Student: The target is a DUF6894 domain-containing protein from Rhizobiaceae, possibly just one domain of it: MTRYFFHICSRAERIEDREGADFNTLNAALDDARLAAREILAEDVRKGQVDETRMFEIVDESGRLVARMPFSDAIN

The starting binder is a nanobody: QVQLVESGGGLVQAGGSLRLSCAASGATFSIDLMTWFRQAPGKEREFVAAVNLEFGSTTYLPSVKGRFTISRDNAKNTVYLQMSSLKPEDTAVYYCGGVEANKVTNIEDSEYWGQGTQVTVSS

Here is the predicted structure of the unmutated complex.
Amino acid sequence: MTRYFFHICSRAERIEDREGADFNTLNAALDDARLAAREILAEDVRKGQVDETRMFEIVDESGRLVARMPFSDAIN
Amino acid sequence: QVQLVESGGGLVQAGGSLRLSCAASGATFSIDLMTWFRQAPGKEREFVAAVNLEFGSTTYLPSVKGRFTISRDNAKNTVYLQMSSLKPEDTAVYYCGGVEANKVTNIEDSEYWGQGTQVTVSS
Repeated sequence: MTRYFFHICSRAERIEDREGADFNTLNAALDDARLAAREILAEDVRKGQVDETRMFEIVDESGRLVARMPFSDAIN
Repeated sequence: QVQLVESGGGLVQAGGSLRLSCAASGATFSIDLMTWFRQAPGKEREFVAAVNLEFGSTTYLPSVKGRFTISRDNAKNTVYLQMSSLKPEDTAVYYCGGVEANKVTNIEDSEYWGQGTQVTVSS
């Protein structure tokens, strides 16, 4: 189990994930990020303000950037 | 194809400063993230810093945050790592990496890497 943090990045801001979540593998963390991006986009649609150009920057508990996942990947 | 060339490494006393450069050439429009990694003798390669070329956002290894600054010059397709308050433990070969736009990427498996530049910090 490794703790990963899922920061949301856009042109306007970086929203930091201060809690994180534990996964056995980076691929499992990426799968969860894809599902989370879908949920965020769905909520944005309900609010009438969608920005699908955002991405997750995934950082491990050592502070290392280990992956990134564009929100657009979640809906393709 | 994208080629990355690092420069600016050298020998510096503890507390000193260096600026590393990473010049990108070729199909540079295909890259939206540039990174710095380092590898000290007998250690695994370690993430240092990254800059998102679309958003301008930056990420730093906690042990270098406040001492190192990653920046870019879009006109020159060049990314810099300004290093200050250098410590002997910062001694390593520093590598520049590049990540293709709009890809889900494990950044340690970045498609493009430079050859590295040696930074040595003496006490």

Where do they meet?

Tutor: Numbering sequentially along each chain, without an antibody scheme, the binder's CDR3 lies along the target strand from Val66 to Pro70 and reaches helical residues Leu26, Leu30 and Asp73. CDR2 covers the target's Cys9 to Arg11 and Met55, CDR1 meets Arg68, and the framework rests against the loop around Arg64. All structures and outcomes here are computed predictions, not measurements.

Student: The binder's Phe55, in CDR2, lies against the target's Cys9, Ser10, Arg11 and Met55. What does F55S do?

Tutor: It underperforms the starting design in silico, so the start remains the running best. The variant cannot be placed reliably on the target. Serine is probably too small and polar to cover this patch.

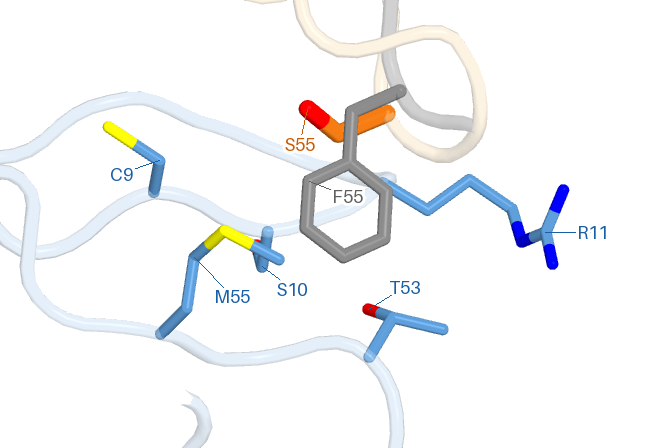
F55S beside the target's Cys9, Ser10, Arg11, Thr53 and Met55, with the old side chain gray, the new one orange and target residues blue. Each close-up shows one of several predicted models, with close polar atoms joined by dashes; only those that persist from model to model count as bonds in the text.

Student: In CDR3, Ile107 contacts the target's Leu65, Val66 and Ala67, with a backbone-to-backbone hydrogen bond to Val66. What about I107L?

Tutor: Predicted affinity is higher, and this becomes the running best. Leucine keeps the hydrogen bond and the contacts with Leu65 and Val66, but leaves Ala67. Its shape may fit more comfortably, though the contacts alone don't explain the gain.

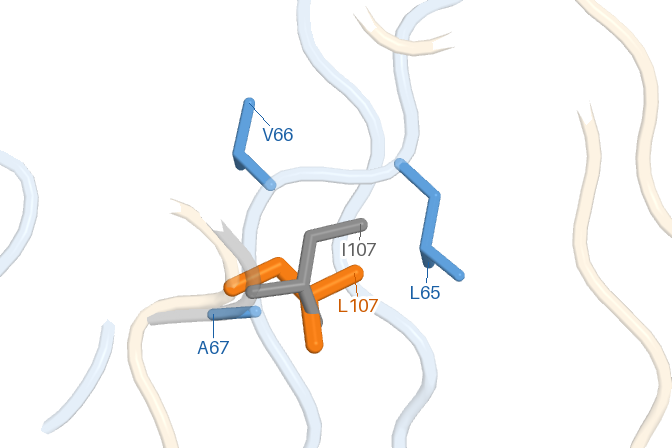
I107L with the target's Leu65, Val66 and Ala67.

Student: Next door, the binder's Asn106 touches the target's Leu26. How does N106E fare?

Tutor: It outperforms the running best in silico and is carried forward. Glu106 reaches both Leu26 and Leu30, although the binder's Glu54 loses its hydrogen bond to the target's Arg11 backbone. The longer side chain probably lays its methylene groups against the leucines.

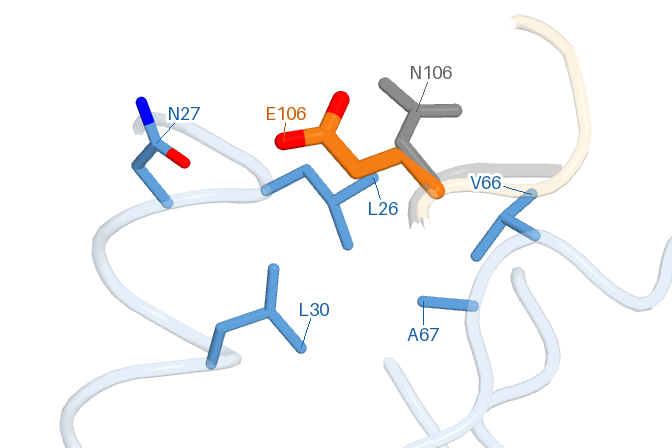
N106E near the target's Leu26, Asn27 and Leu30.

Student: CDR3's Val104 sits against the target's Leu30, Met69 and Asp73. And V104T?

Tutor: Predicted affinity is much higher, so the swap joins I107L/N106E in the running best. Thr104 gives up Leu30, keeps Met69 and gains hydrogen bonding to Asp73, partly involving backbone. Threonine is shaped like valine but has a hydroxyl in place of one methyl, which likely suits the neighboring carboxylate.

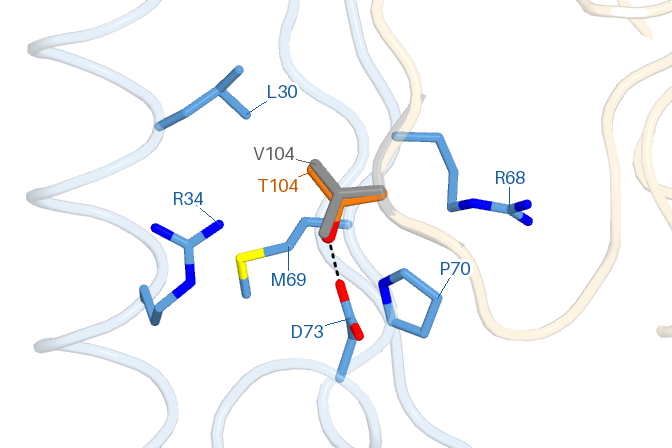
V104T among the target's Leu30, Met69 and Asp73.

Student: The binder's Thr105 pairs its backbone with that of the target's Arg68. What happens with T105S?

Tutor: That variant underperforms in silico and is dropped. The backbone bond survives, but the binder's Phe55 loses the target's Cys9, and its Pro62 loses Ser62. Threonine branches at the beta carbon, which favors an extended backbone, so serine may hold this stretch less firmly.

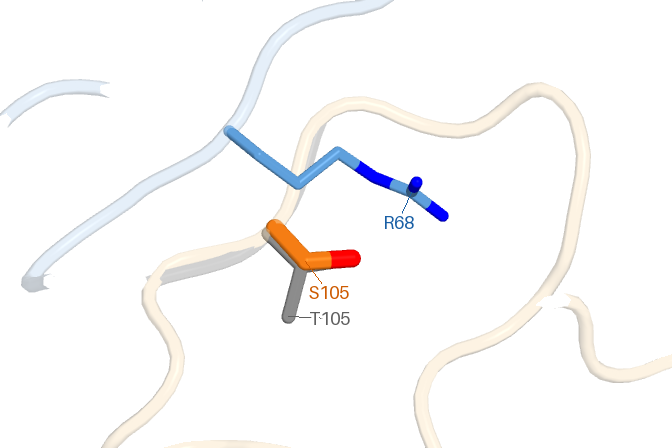
T105S beside the target's Arg68.

Student: Val99, in CDR3, only grazes the target's Arg68. How about V99L?

Tutor: Predicted affinity is much lower, and valine stays. Leu99 makes fuller contact with Arg68, and the binder's Leu107 now touches Ala67. Added contact is no guarantee of improvement: the extra bulk may crowd the base of the loop or disturb Arg68.

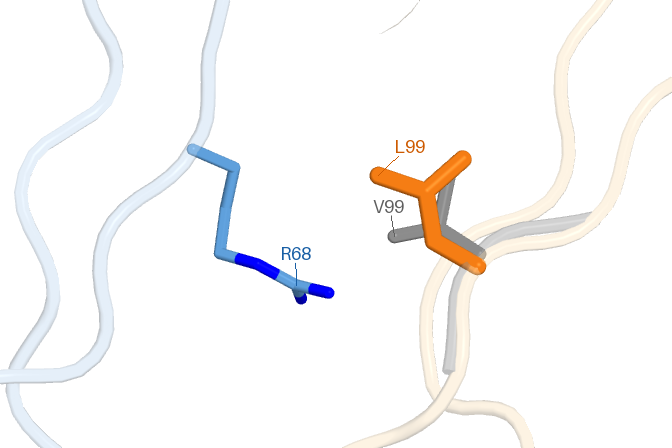
V99L beside the target's Arg68.

Student: In the running best, Phe55 covers the target's Cys9, Ser10, Arg11, Thr53 and Met55. What does F55L give?

Tutor: Predicted affinity is about the same, so the swap is not kept. Leucine holds all those contacts except Thr53. Together with the serine result, this suggests the patch needs hydrophobic bulk but not necessarily an aromatic ring.

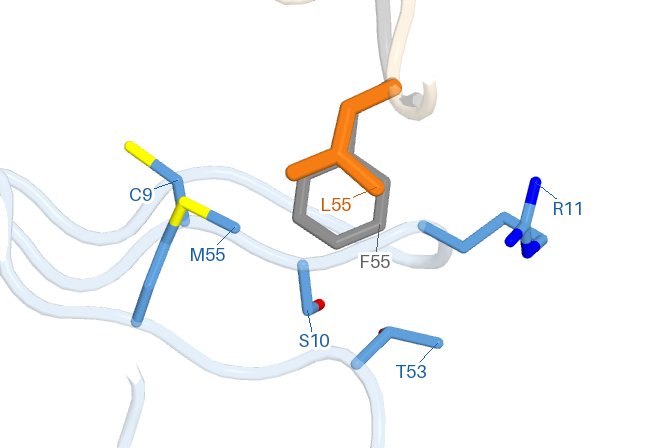
F55L with the target's Cys9, Ser10, Arg11, Thr53 and Met55.

Student: CDR1's Asp32 forms a salt bridge with the target's Arg68. What is the effect of D32L?

Tutor: It underperforms by a wide margin in silico and is set aside. The salt bridge is gone, and Leu32 touches the target's Met55 instead. The binder's Leu33 meets Arg68, while Phe55 loses Cys9. Nonpolar contacts apparently cannot replace a charged partner for that arginine.

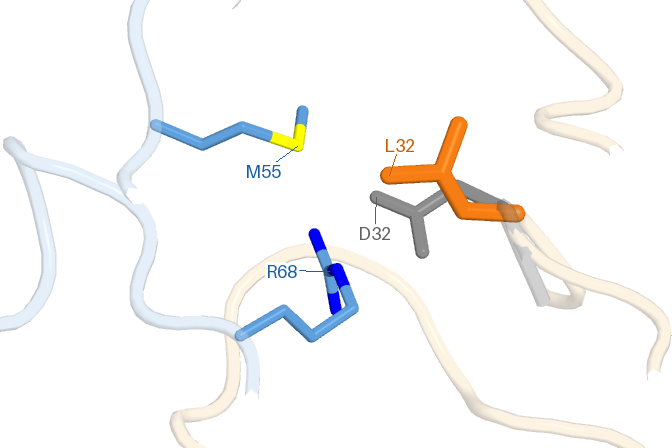
D32L with the target's Met55 and Arg68.

Student: Asn102, in CDR3, brushes the target's Arg68, Pro70, Ser72 and Asp73. What comes of N102G?

Tutor: It is level with the running best in silico and is not adopted. Glycine still skims Arg68, Pro70 and Asp73. Since removing the side chain changes so little, asparagine probably contributes little here.

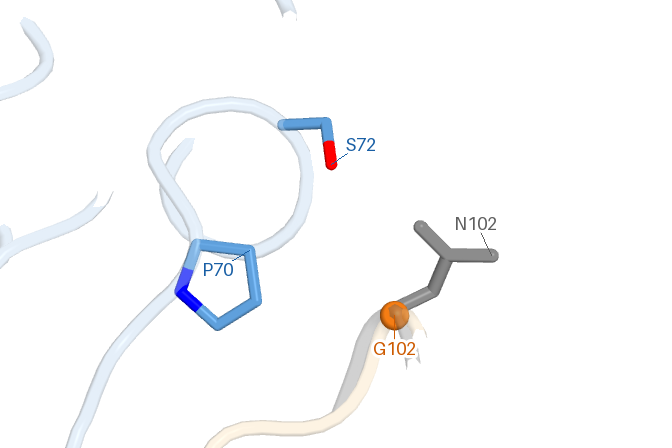
N102G near the target's Pro70 and Ser72.

Student: CDR2's Glu54 has a salt bridge to the target's Arg11. And E54D?

Tutor: Predicted affinity is essentially unchanged, and glutamate stays. The shorter aspartate hardly reaches Arg11, and the binder's Phe55 and Pro62 lose the target's Cys9 and Ser62, respectively. This bridge seems more dispensable than the one to Arg68.

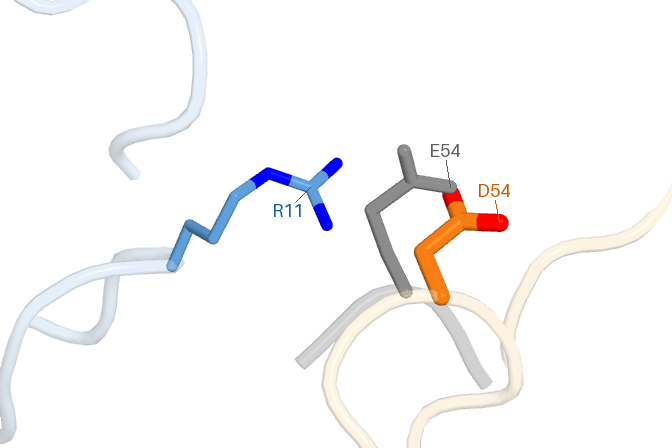
E54D beside the target's Arg11.

Student: Back at Thr105, with its backbone bond to the target's Arg68, how does T105R do?

Tutor: Predicted affinity is lower, so threonine remains. The backbone bond holds, but the binder's Glu106 slips off the target's Leu30. Like serine, arginine lacks the beta branch, and it also brings positive charge near Arg68. Either could contribute.

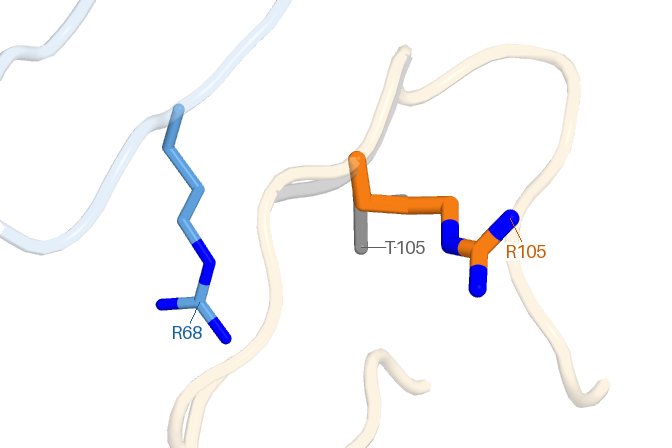
T105R beside the target's Arg68.

Student: What about N102F, where asparagine lightly touches the target's Arg68, Pro70, Ser72 and Asp73?

Tutor: The variant ties in silico, leaving the running best as it is. The ring makes only glancing contact with the same residues, so it seems to find no pocket to fill.

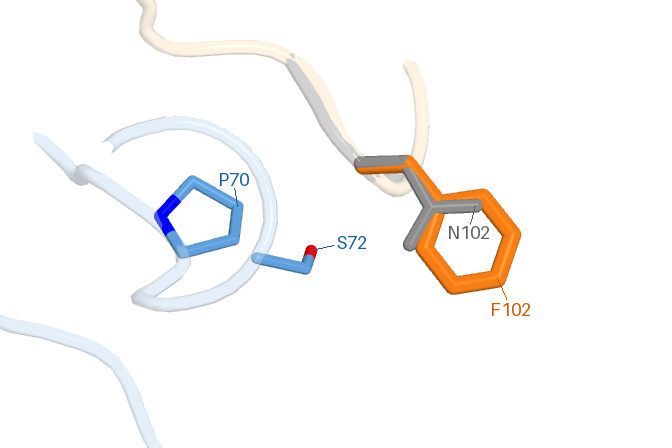
N102F near the target's Pro70 and Ser72.

Student: And N102L, replacing that same loosely engaged asparagine?

Tutor: Predicted affinity hardly moves, and the swap is left out. Leucine skims the same target residues, while the binder's Phe55 loses Cys9 and its Pro62 loses Ser62. Those losses also accompany T105S, but seeing them here without a penalty makes them a weak explanation for that result.

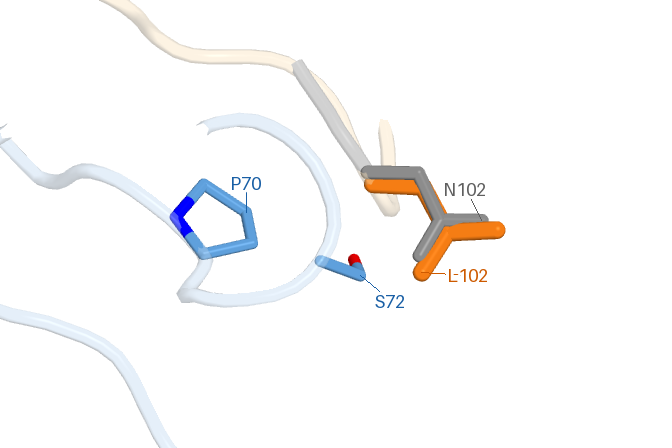
N102L near the target's Pro70 and Ser72.

Student: Returning to Val99 and its faint contact with the target's Arg68, what does V99I do?

Tutor: It underperforms in silico, though less severely than leucine, and is discarded. Ile99 still only grazes Arg68, and the binder's Leu107 again picks up Ala67. Both swaps add a carbon, which suggests space is tight. Keeping valine's beta branch may soften the cost.

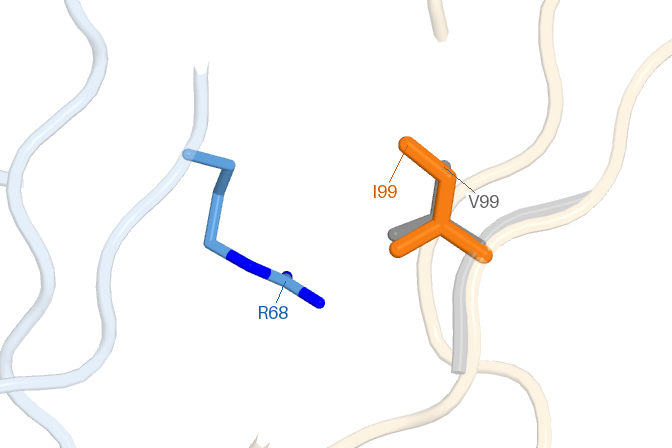
V99I beside the target's Arg68.

Student: What if Thr105, backbone-paired with the target's Arg68, takes an acidic side chain in T105E?

Tutor: Predicted affinity is far lower, so the running best stands. The backbone bond persists, no salt bridge appears, and the contacts don't explain the drop. With both charges unfavorable, repulsion from Arg68 cannot be the whole story at this position. Every replacement loses threonine's branched shape, which is a plausible common cause.

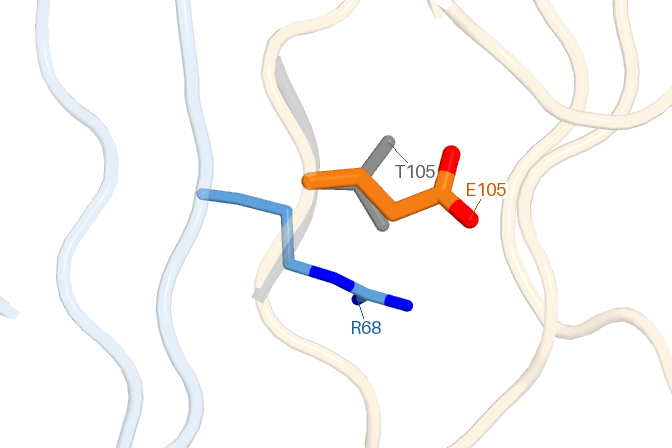
T105E beside the target's Arg68.

Student: The binder's Ser57, in CDR2, just reaches the target's Glu57. How does S57T compare?

Tutor: It performs about equally in silico and is not carried forward. Thr57 has no consistent contact with the target, so this position probably lies at the fringe of the interface.

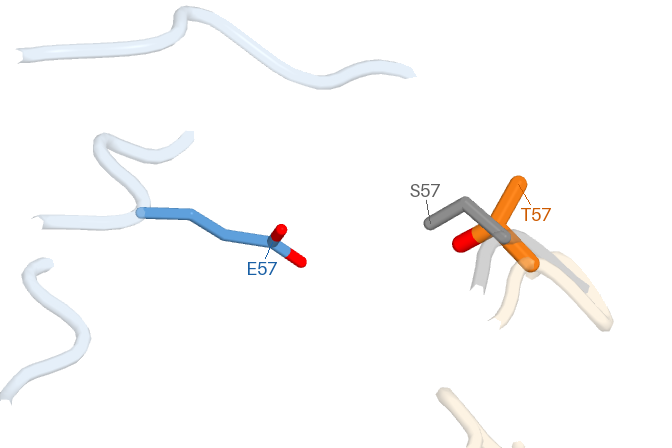
S57T near the target's Glu57.

Student: Which design is best overall?

Tutor: The one carrying V104T/N106E/I107L, with much higher predicted affinity than the start and a confidently modelled interface: QVQLVESGGGLVQAGGSLRLSCAASGATFSIDLMTWFRQAPGKEREFVAAVNLEFGSTTYLPSVKGRFTISRDNAKNTVYLQMSSLKPEDTAVYYCGGVEANKTTELEDSEYWGQGTQVTVSS

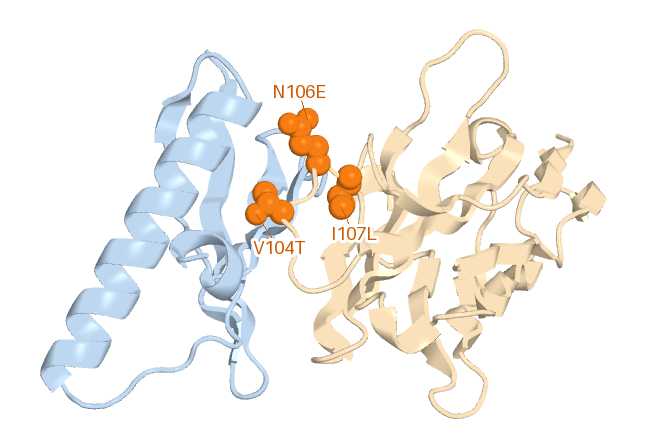
The final complex, with the target pale blue, the binder pale orange and side chains that differ from the start as orange spheres.

Student: So what does this target want from a binder?

Tutor: The predictions favor a CDR3 that pairs its backbone with the target's Val66 and Arg68. Along that stretch, they favor threonine at binder position 104 to hydrogen-bond with Asp73, threonine at 105, glutamate at 106 to reach Leu26 and Leu30, and leucine at 107 against Leu65 and Val66. Elsewhere, they favor Asp32 as the charged partner of the target's Arg68, and phenylalanine or leucine at 55 over the patch around Cys9 and Met55.

The binder's framework also meets the target's Arg64 and Leu65 through Phe47, and Arg64 through Glu46, though no variant tests these contacts. Binder positions 54, 57 and 102 tolerate the swaps tried without gain. The changes to avoid, on these predictions, are enlarging Val99, replacing Thr105, putting a small polar residue at 55, and trading Asp32's charge for a hydrophobic side chain.